# Editing a nanobody against an Adhaeribacter ACT domain-containing protein

Target, an ACT domain-containing protein from Adhaeribacter: MSTKSQNNDLLKTPDETNQYIFVVESEDSLHISIRLYNIFSRRRIPVLDFQTSRLNGGERQRMLIIIEETKENVLKLQSQLLRQVEVITVNLFEPVSEKTGF

Starting nanobody, numbered sequentially along the chain: QVQLQESGGGLVQAGGSLRLSCAASGSTSGIDFYGWYRQAPGKQRELVAVIVDGEFYIADSVKGRFTISRDNAKNTVYLQMDSLRPEDTAVYYCNAAPLSSLKGDYWGQGTQVTVSS

Predicted structure:
Amino acid sequence: MSTKSQNNDLLKTPDETNQYIFVVESEDSLHISIRLYNIFSRRRIPVLDFQTSRLNGGERQRMLIIIEETKENVLKLQSQLLRQVEVITVNLFEPVSEKTGF
Amino acid sequence: QVQLQESGGGLVQAGGSLRLSCAASGSTSGIDFYGWYRQAPGKQRELVAVIVDGEFYIADSVKGRFTISRDNAKNTVYLQMDSLRPEDTAVYYCNAAPLSSLKGDYWGQGTQVTVSS
């Protein structure tokens, strides 16, 4: 199907899937990774990548969680992640084309 | 062992633009994460843009206005901020870290961005 492309840039739907990153900062990591992973598992959402880093000499942990989902669902997931005990922040990121890169 | 130095902050009118730079030096070969945080007085710091394994990502809160990029030859990460608003006023910090490492992370000293109406 070929609608003339001049209007495709204006057609944005919330059910289109994209790759999103959650960057989660937490204070205590003993059980937090399992709790966060269970949020995705119960919804049958594959976790494409899950990485952790120490921050501030080990006082905090930063988790990167990469999924492919709709914008509507990632906003709901962001709220769920933020409500977990020991979670301090949940930042949501979308891929961009680099303006000056390549 | 890694040093980060931010520059490019200042006072700008609403609707204007600034480009922040984060020059990285030292043993940077193991760094896989770069991020720009901002913190306004009395608020939690907010991560607004990241480079993860060479891929560029922007926070939803600044999508369409901020862009992150990197010049590998200069070992410098940039945050281009367009259509600035008073609520973008904050100290902006560069952060760098190896992914999946217990070695911790590195921070710059920060650069002030003030947006007046």

Every structure and outcome here is a computer prediction, and none has been confirmed by experiment.

## 1. A97N+S100G

In the binder's CDR3, A97 only grazes target R62, while S100 brushes target Q51 and T52. The pair appears to improve predicted binding. N97 hydrogen-bonds to target S53 and R62, and the G100 backbone bonds to S53. These polar links probably anchor the loop, though neither edit can be credited alone. This mutant becomes the template, the best design so far and the base for further edits.

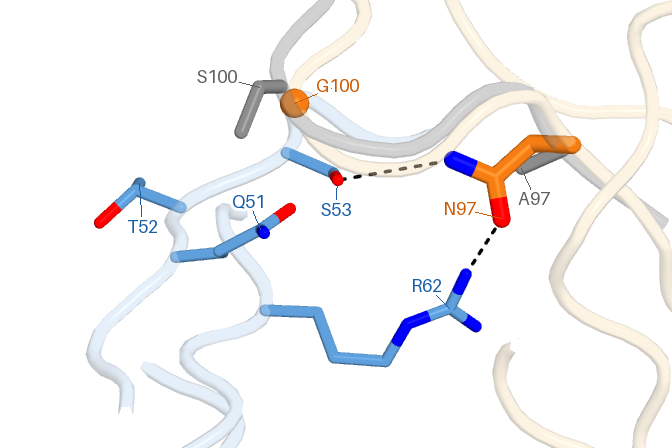
A97N+S100G near target Q51, T52, S53 and R62, with old side chains gray, new ones orange and target residues blue. The close-ups each come from a single predicted structure, whose polar contacts are dashed; a bond that most other predictions lack is treated as absent in the text.

## 2. I58Y

I58 in CDR2 pairs its backbone with target E94 and rests against target V96. With tyrosine, predicted binding goes down. Y58 still touches V96, but the E94 bond goes, as does one between binder D60 and target L92. The larger ring may fit poorly along this strand edge.

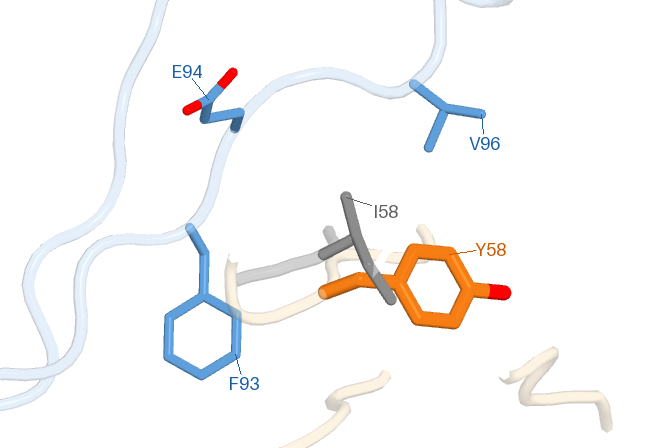
I58Y beside target F93, E94 and V96.

## 3. D105L

D105 in CDR3 lies against target L55 and hydrogen-bonds to the backbone of target N56. Modelled engagement is greatly reduced relative to the template, and no reliable pose emerges. Leucine cannot accept that hydrogen bond, which may matter more than any hydrophobic contact it offers L55.

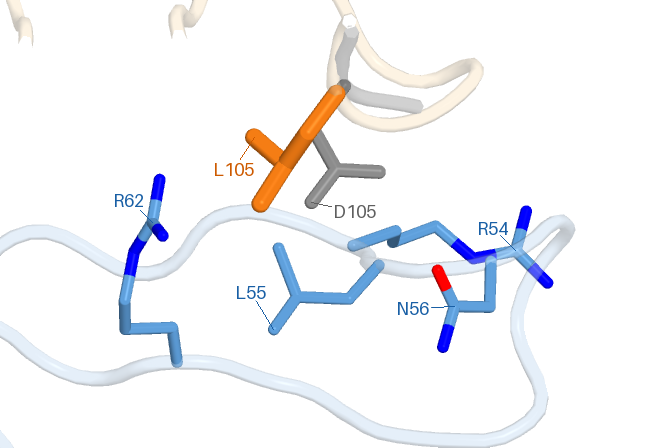
D105L laid onto the template's pose, with target R54, L55, N56 and R62.

## 4. F33L+A59V

F33 in CDR1 sits against target R62 and L64, and A59 in CDR2 touches target F93. The change badly hurts predicted binding, leaving the binder's placement uncertain. Losing the ring or crowding F93 could be responsible, and this mutant cannot separate the two.

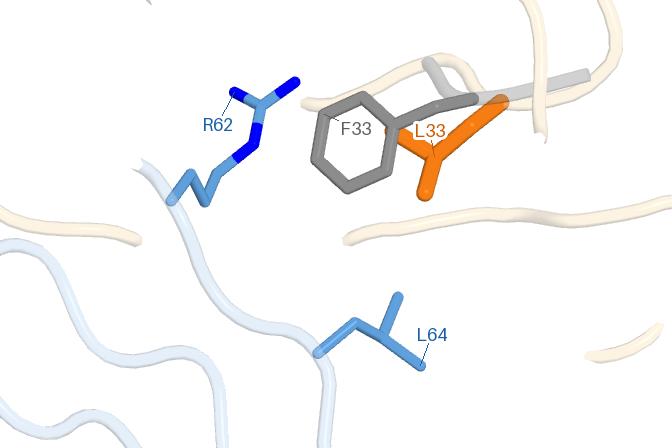
F33L laid onto the template's pose, with target R62 and L64.

## 5. N95S

N95, at the base of CDR3, hydrogen-bonds to target R62. Serine appears to impair binding severely in the prediction, which yields no dependable complex. The shorter side chain may fail to reproduce the amide's geometry beside the arginine.

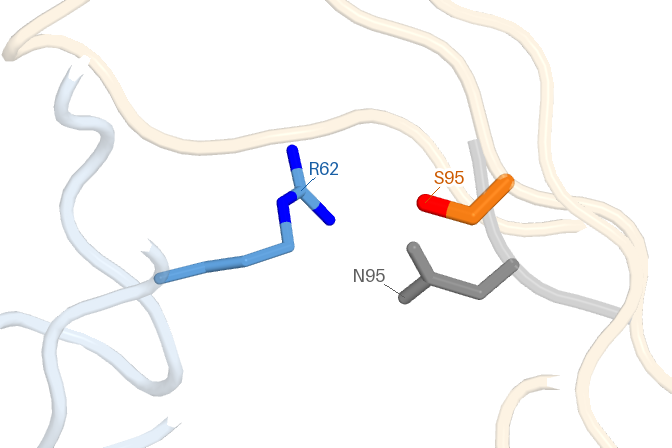
N95S beside target R62.

## 6. V50A

V50 in CDR2 presses against target F93. For alanine, the computed direction is downward. A50 has no consistent target contact, and the backbone bond from binder I58 to target E94 disappears. A methyl group is probably too small to cover the aromatic ring.

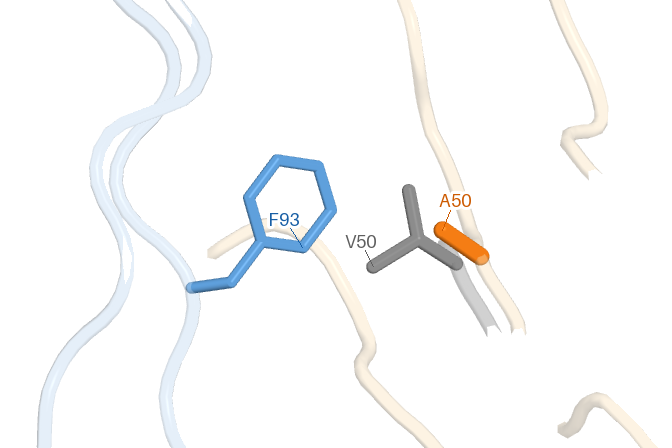
V50A beside target F93.

## 7. S101L

S101 in CDR3 makes a backbone hydrogen bond with target R54. Predicted engagement falls below the template's. L101 merely skims target T52, and both the R54 bond and binder G100's bond to target S53 are lost. The side chain at 101 seems to influence how the loop's backbone lines up.

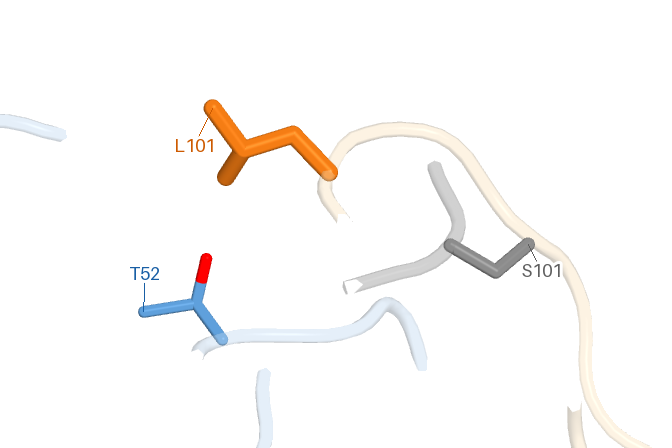
S101L near target T52, with the old binder laid onto the new pose.

## 8. F33D+F56Y

Binder F33 contacts target R62 and L64, while F56 in CDR2 pairs its backbone with target V96. The change is predicted to hurt binding greatly, and no trustworthy pose results. Aspartate could complement R62 but cannot cover L64 as a ring does. That is a plausible cause, although F56Y may contribute.

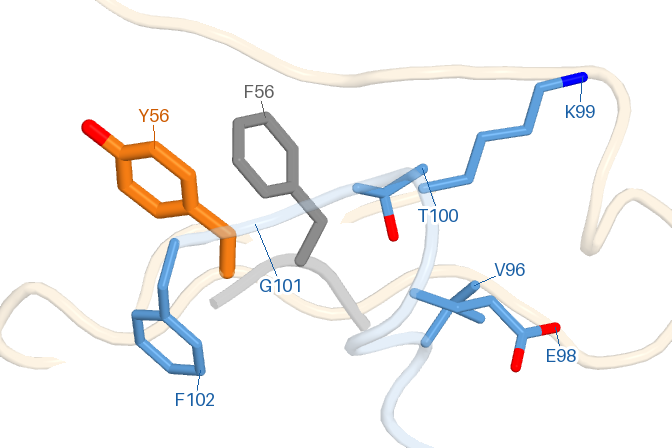
F56Y with target V96 and the tail from E98 to F102.

## 9. N97K

Binder N97 hydrogen-bonds to target S53 and R62. Lysine appears to weaken predicted binding drastically, with no well-defined complex. A long, positive side chain beside R62 probably brings repulsion, and it cannot accept a hydrogen bond from the arginine.

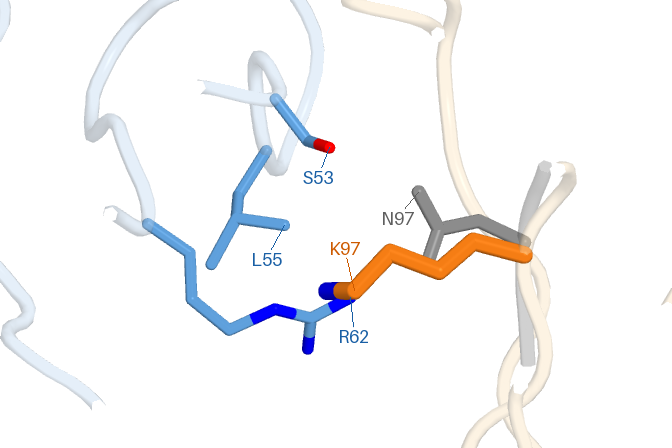
N97K laid onto the template's pose, with target S53, L55 and R62.

## 10. F56A

Binder F56 holds target V96 through a backbone hydrogen bond. With alanine, computed binding stays about level. A56 keeps the bond and also nestles against V96, suggesting that the ring is dispensable. The template retains F56.

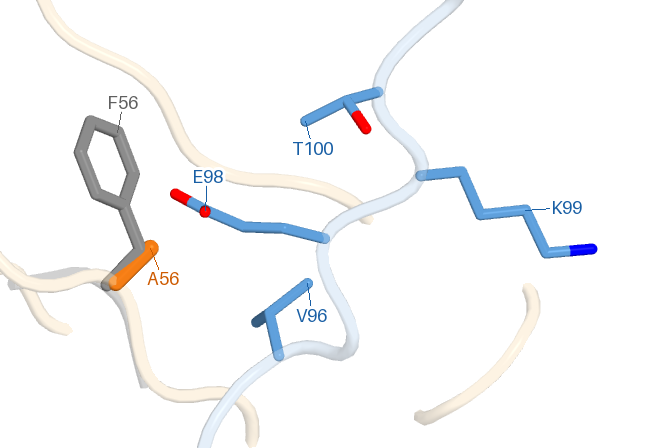
F56A with target V96, E98, K99 and T100.

## 11. F33L

This time the binder's ring against target R62 and L64 is edited alone. Expected engagement is far below the template's, with no credible pose. F33L is therefore enough to account for mutant 4, leaving A59V's effect unknown. A flat aromatic face probably covers the arginine and leucine together in a way the replacement cannot.

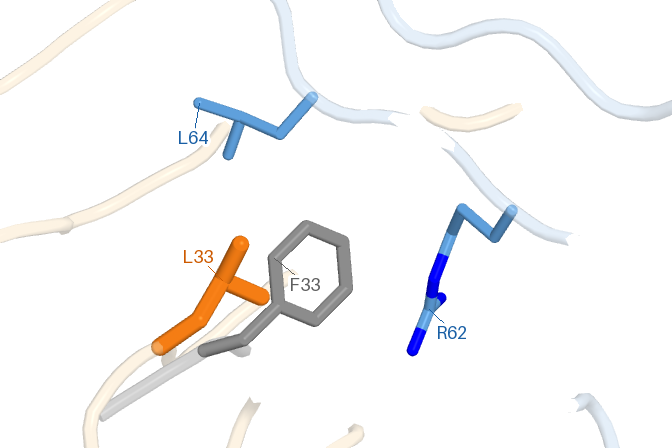
F33L beside target R62 and L64.

## 12. Y57W

Y57 in CDR2 hydrogen-bonds to target Q19 and lies on target I21, F93, E94 and P95. The change helps predicted binding. W57 trades the hydrogen bond for packing on Q19, keeps the other partners and reaches target Y20 and I66. The broader ring likely covers this largely hydrophobic patch more fully. Y57W joins the template.

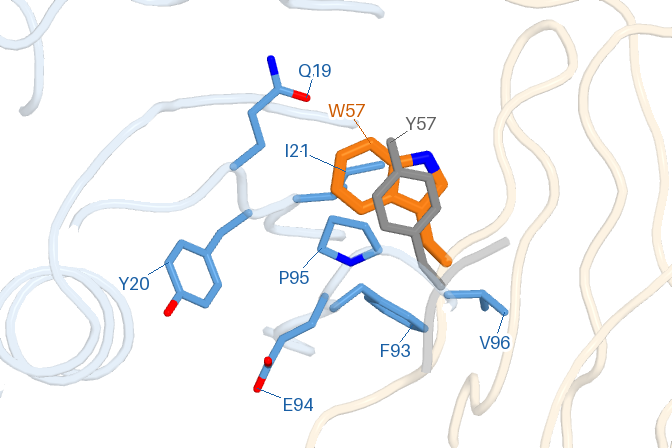
Y57W with target Q19, Y20, I21 and F93 through V96.

## 13. L102S

L102 in CDR3 leans on target R54. Serine appears to impair modelled binding. S102 makes no lasting contact, and the backbone bonds from binder G100 and S101 to target S53 and R54 vanish. Leucine's packing on the arginine may steady the neighboring loop.

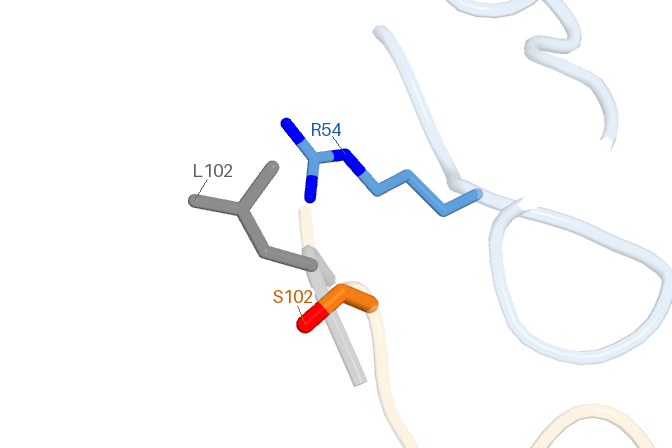
L102S beside target R54.

## 14. L102E+G104I

Binder L102 rests on target R54, which binder G104 only just reaches. Together the edits send predicted binding downward. E102 keeps the packing and adds a salt bridge to R54, but I104 finds no stable partner, and binder N97 loses its bond to target S53. Replacing glycine may strain the loop, though either edit could be responsible.

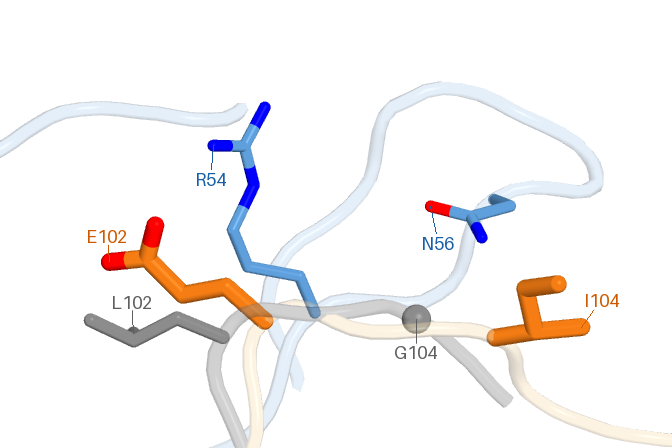
L102E+G104I with target R54 and N56.

## 15. S101G

Binder S101 pairs its backbone with target R54. With glycine, computed engagement is sharply reduced. G101 only brushes target T52 and S53, and the R54 bond and binder G100's bond to S53 are lost, just as with leucine. Serine may favor a loop shape that neither a bulkier nor a more flexible residue maintains.

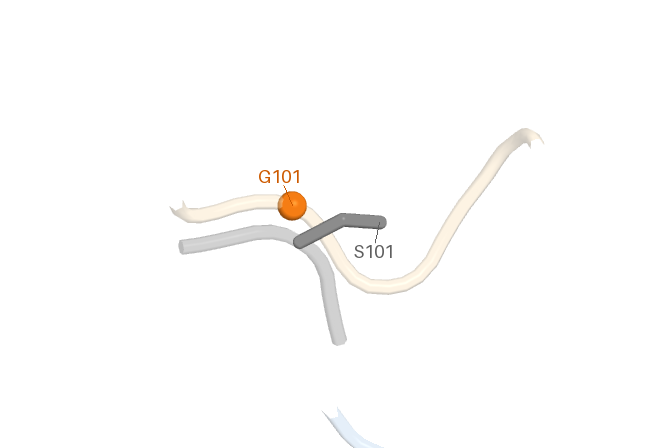
S101G, with no target residue close enough to be drawn.

## 16. I58Y

This edit returns on the template carrying W57, where I58 still bonds to target E94 and touches target V96. The change hurts predicted binding heavily. Y58 keeps both contacts, but binder W57 loses target I66, and binder D60 again loses target L92. Tyrosine may nudge its neighbors out of place, though the contacts do not explain so large a drop.

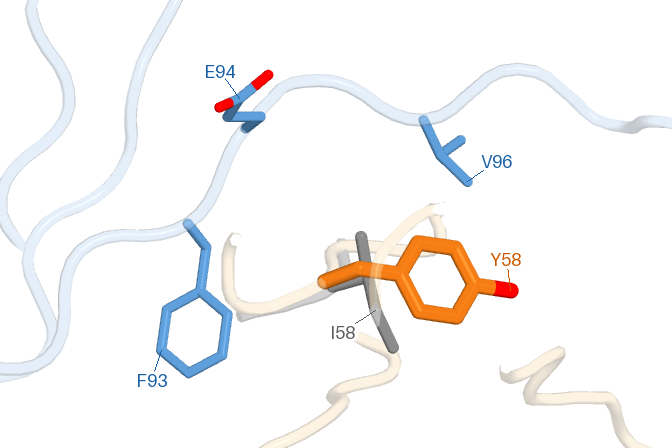
I58Y with target F93, E94 and V96.

## 17. L99I

L99 in CDR3 makes only glancing contact with target Q51, S53 and L64. Isoleucine appears to strengthen predicted binding. I99 settles onto Q51 and L64, binder D53 gains a hydrogen bond to Q51, and binder D105 forms a salt bridge with target R62. Branching nearer the backbone probably fits this surface better. The bond from binder D60 to target L92 goes here too, so it seems inessential. L99I is carried into the template.

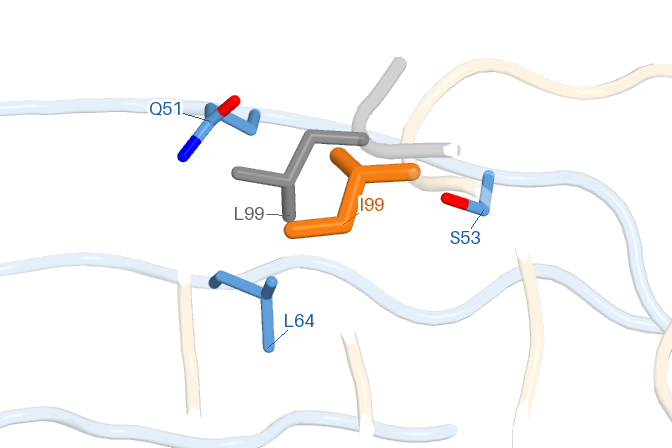
L99I with target Q51, S53 and L64.

## 18. N97E+I99H

Binder N97 bonds to target S53 and R62, and binder I99 sits on target Q51 and L64. The predicted direction is steeply downward. E97 keeps the S53 bond and forms a salt bridge with R62, but H99 has no persistent contact, and binder G100 loses its backbone bonds to target T52 and S53. Lost packing and a displaced loop may outweigh the charge pair, although the edits' shares are unknown.

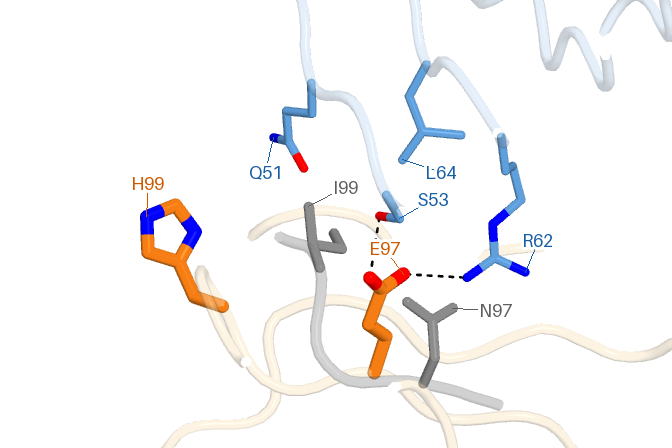
N97E+I99H with target Q51, S53, R62 and L64.

## 19. N95Q

Binder N95 offers its amide to target R62. With glutamine, modelled engagement is much lower than the template's. Q95 still bonds to R62, but binder I99 loses target L64, G100 loses target S53, and D53 loses target Q51. Since serine also fares badly, asparagine's particular length probably lets it reach R62 while keeping CDR3 seated.

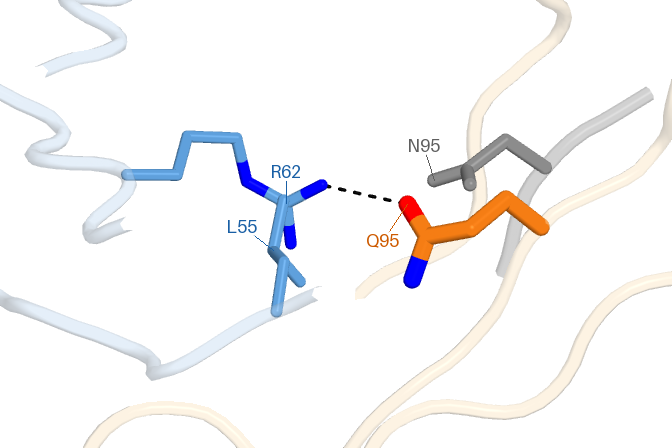
N95Q with target L55 and R62.

## What this target wants from a binder

The best design carries Y57W+A97N+L99I+S100G. It has a confidently modelled interface and is predicted to bind far better than the start.

Its sequence: QVQLQESGGGLVQAGGSLRLSCAASGSTSGIDFYGWYRQAPGKQRELVAVIVDGEFWIADSVKGRFTISRDNAKNTVYLQMDSLRPEDTAVYYCNANPIGSLKGDYWGQGTQVTVSS

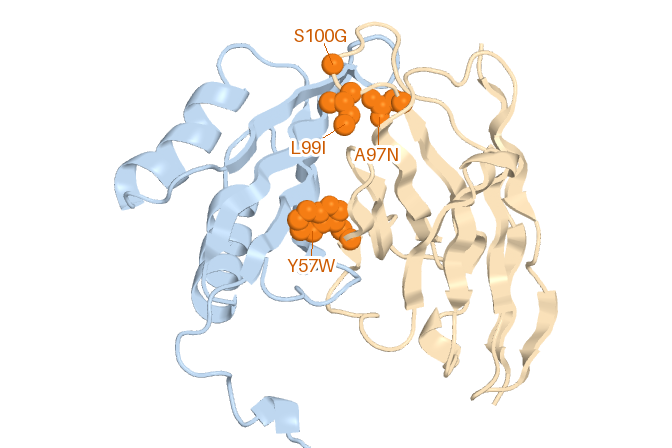
The whole final complex, with the target pale blue, the binder pale orange and side chains that differ from the start as orange spheres.

Around target R62, the predictions favor an aromatic ring at binder 33, asparagines at 95 and 97, and aspartate at 105. Avoid lysine at 97, leucine at 33 or 105, and shortening or lengthening N95. Framework Y37 and R45 also reach this region, both bonding to target E25, but their roles are untested.

On the patch around target I21 and F93, the predictions favor tryptophan at binder 57, valine over alanine at 50, and isoleucine over tyrosine at 58. Position 56 seems to contribute mainly its backbone.

Along target Q51 to R54, they favor binder I99 and L102 for packing, with G100 and S101 supplying backbone hydrogen bonds. Avoid edits that pull this loop off the strand. Both mutants that introduce a glutamate gain a salt bridge yet are predicted to bind less well, so judge a new contact alongside whatever its neighbors lose.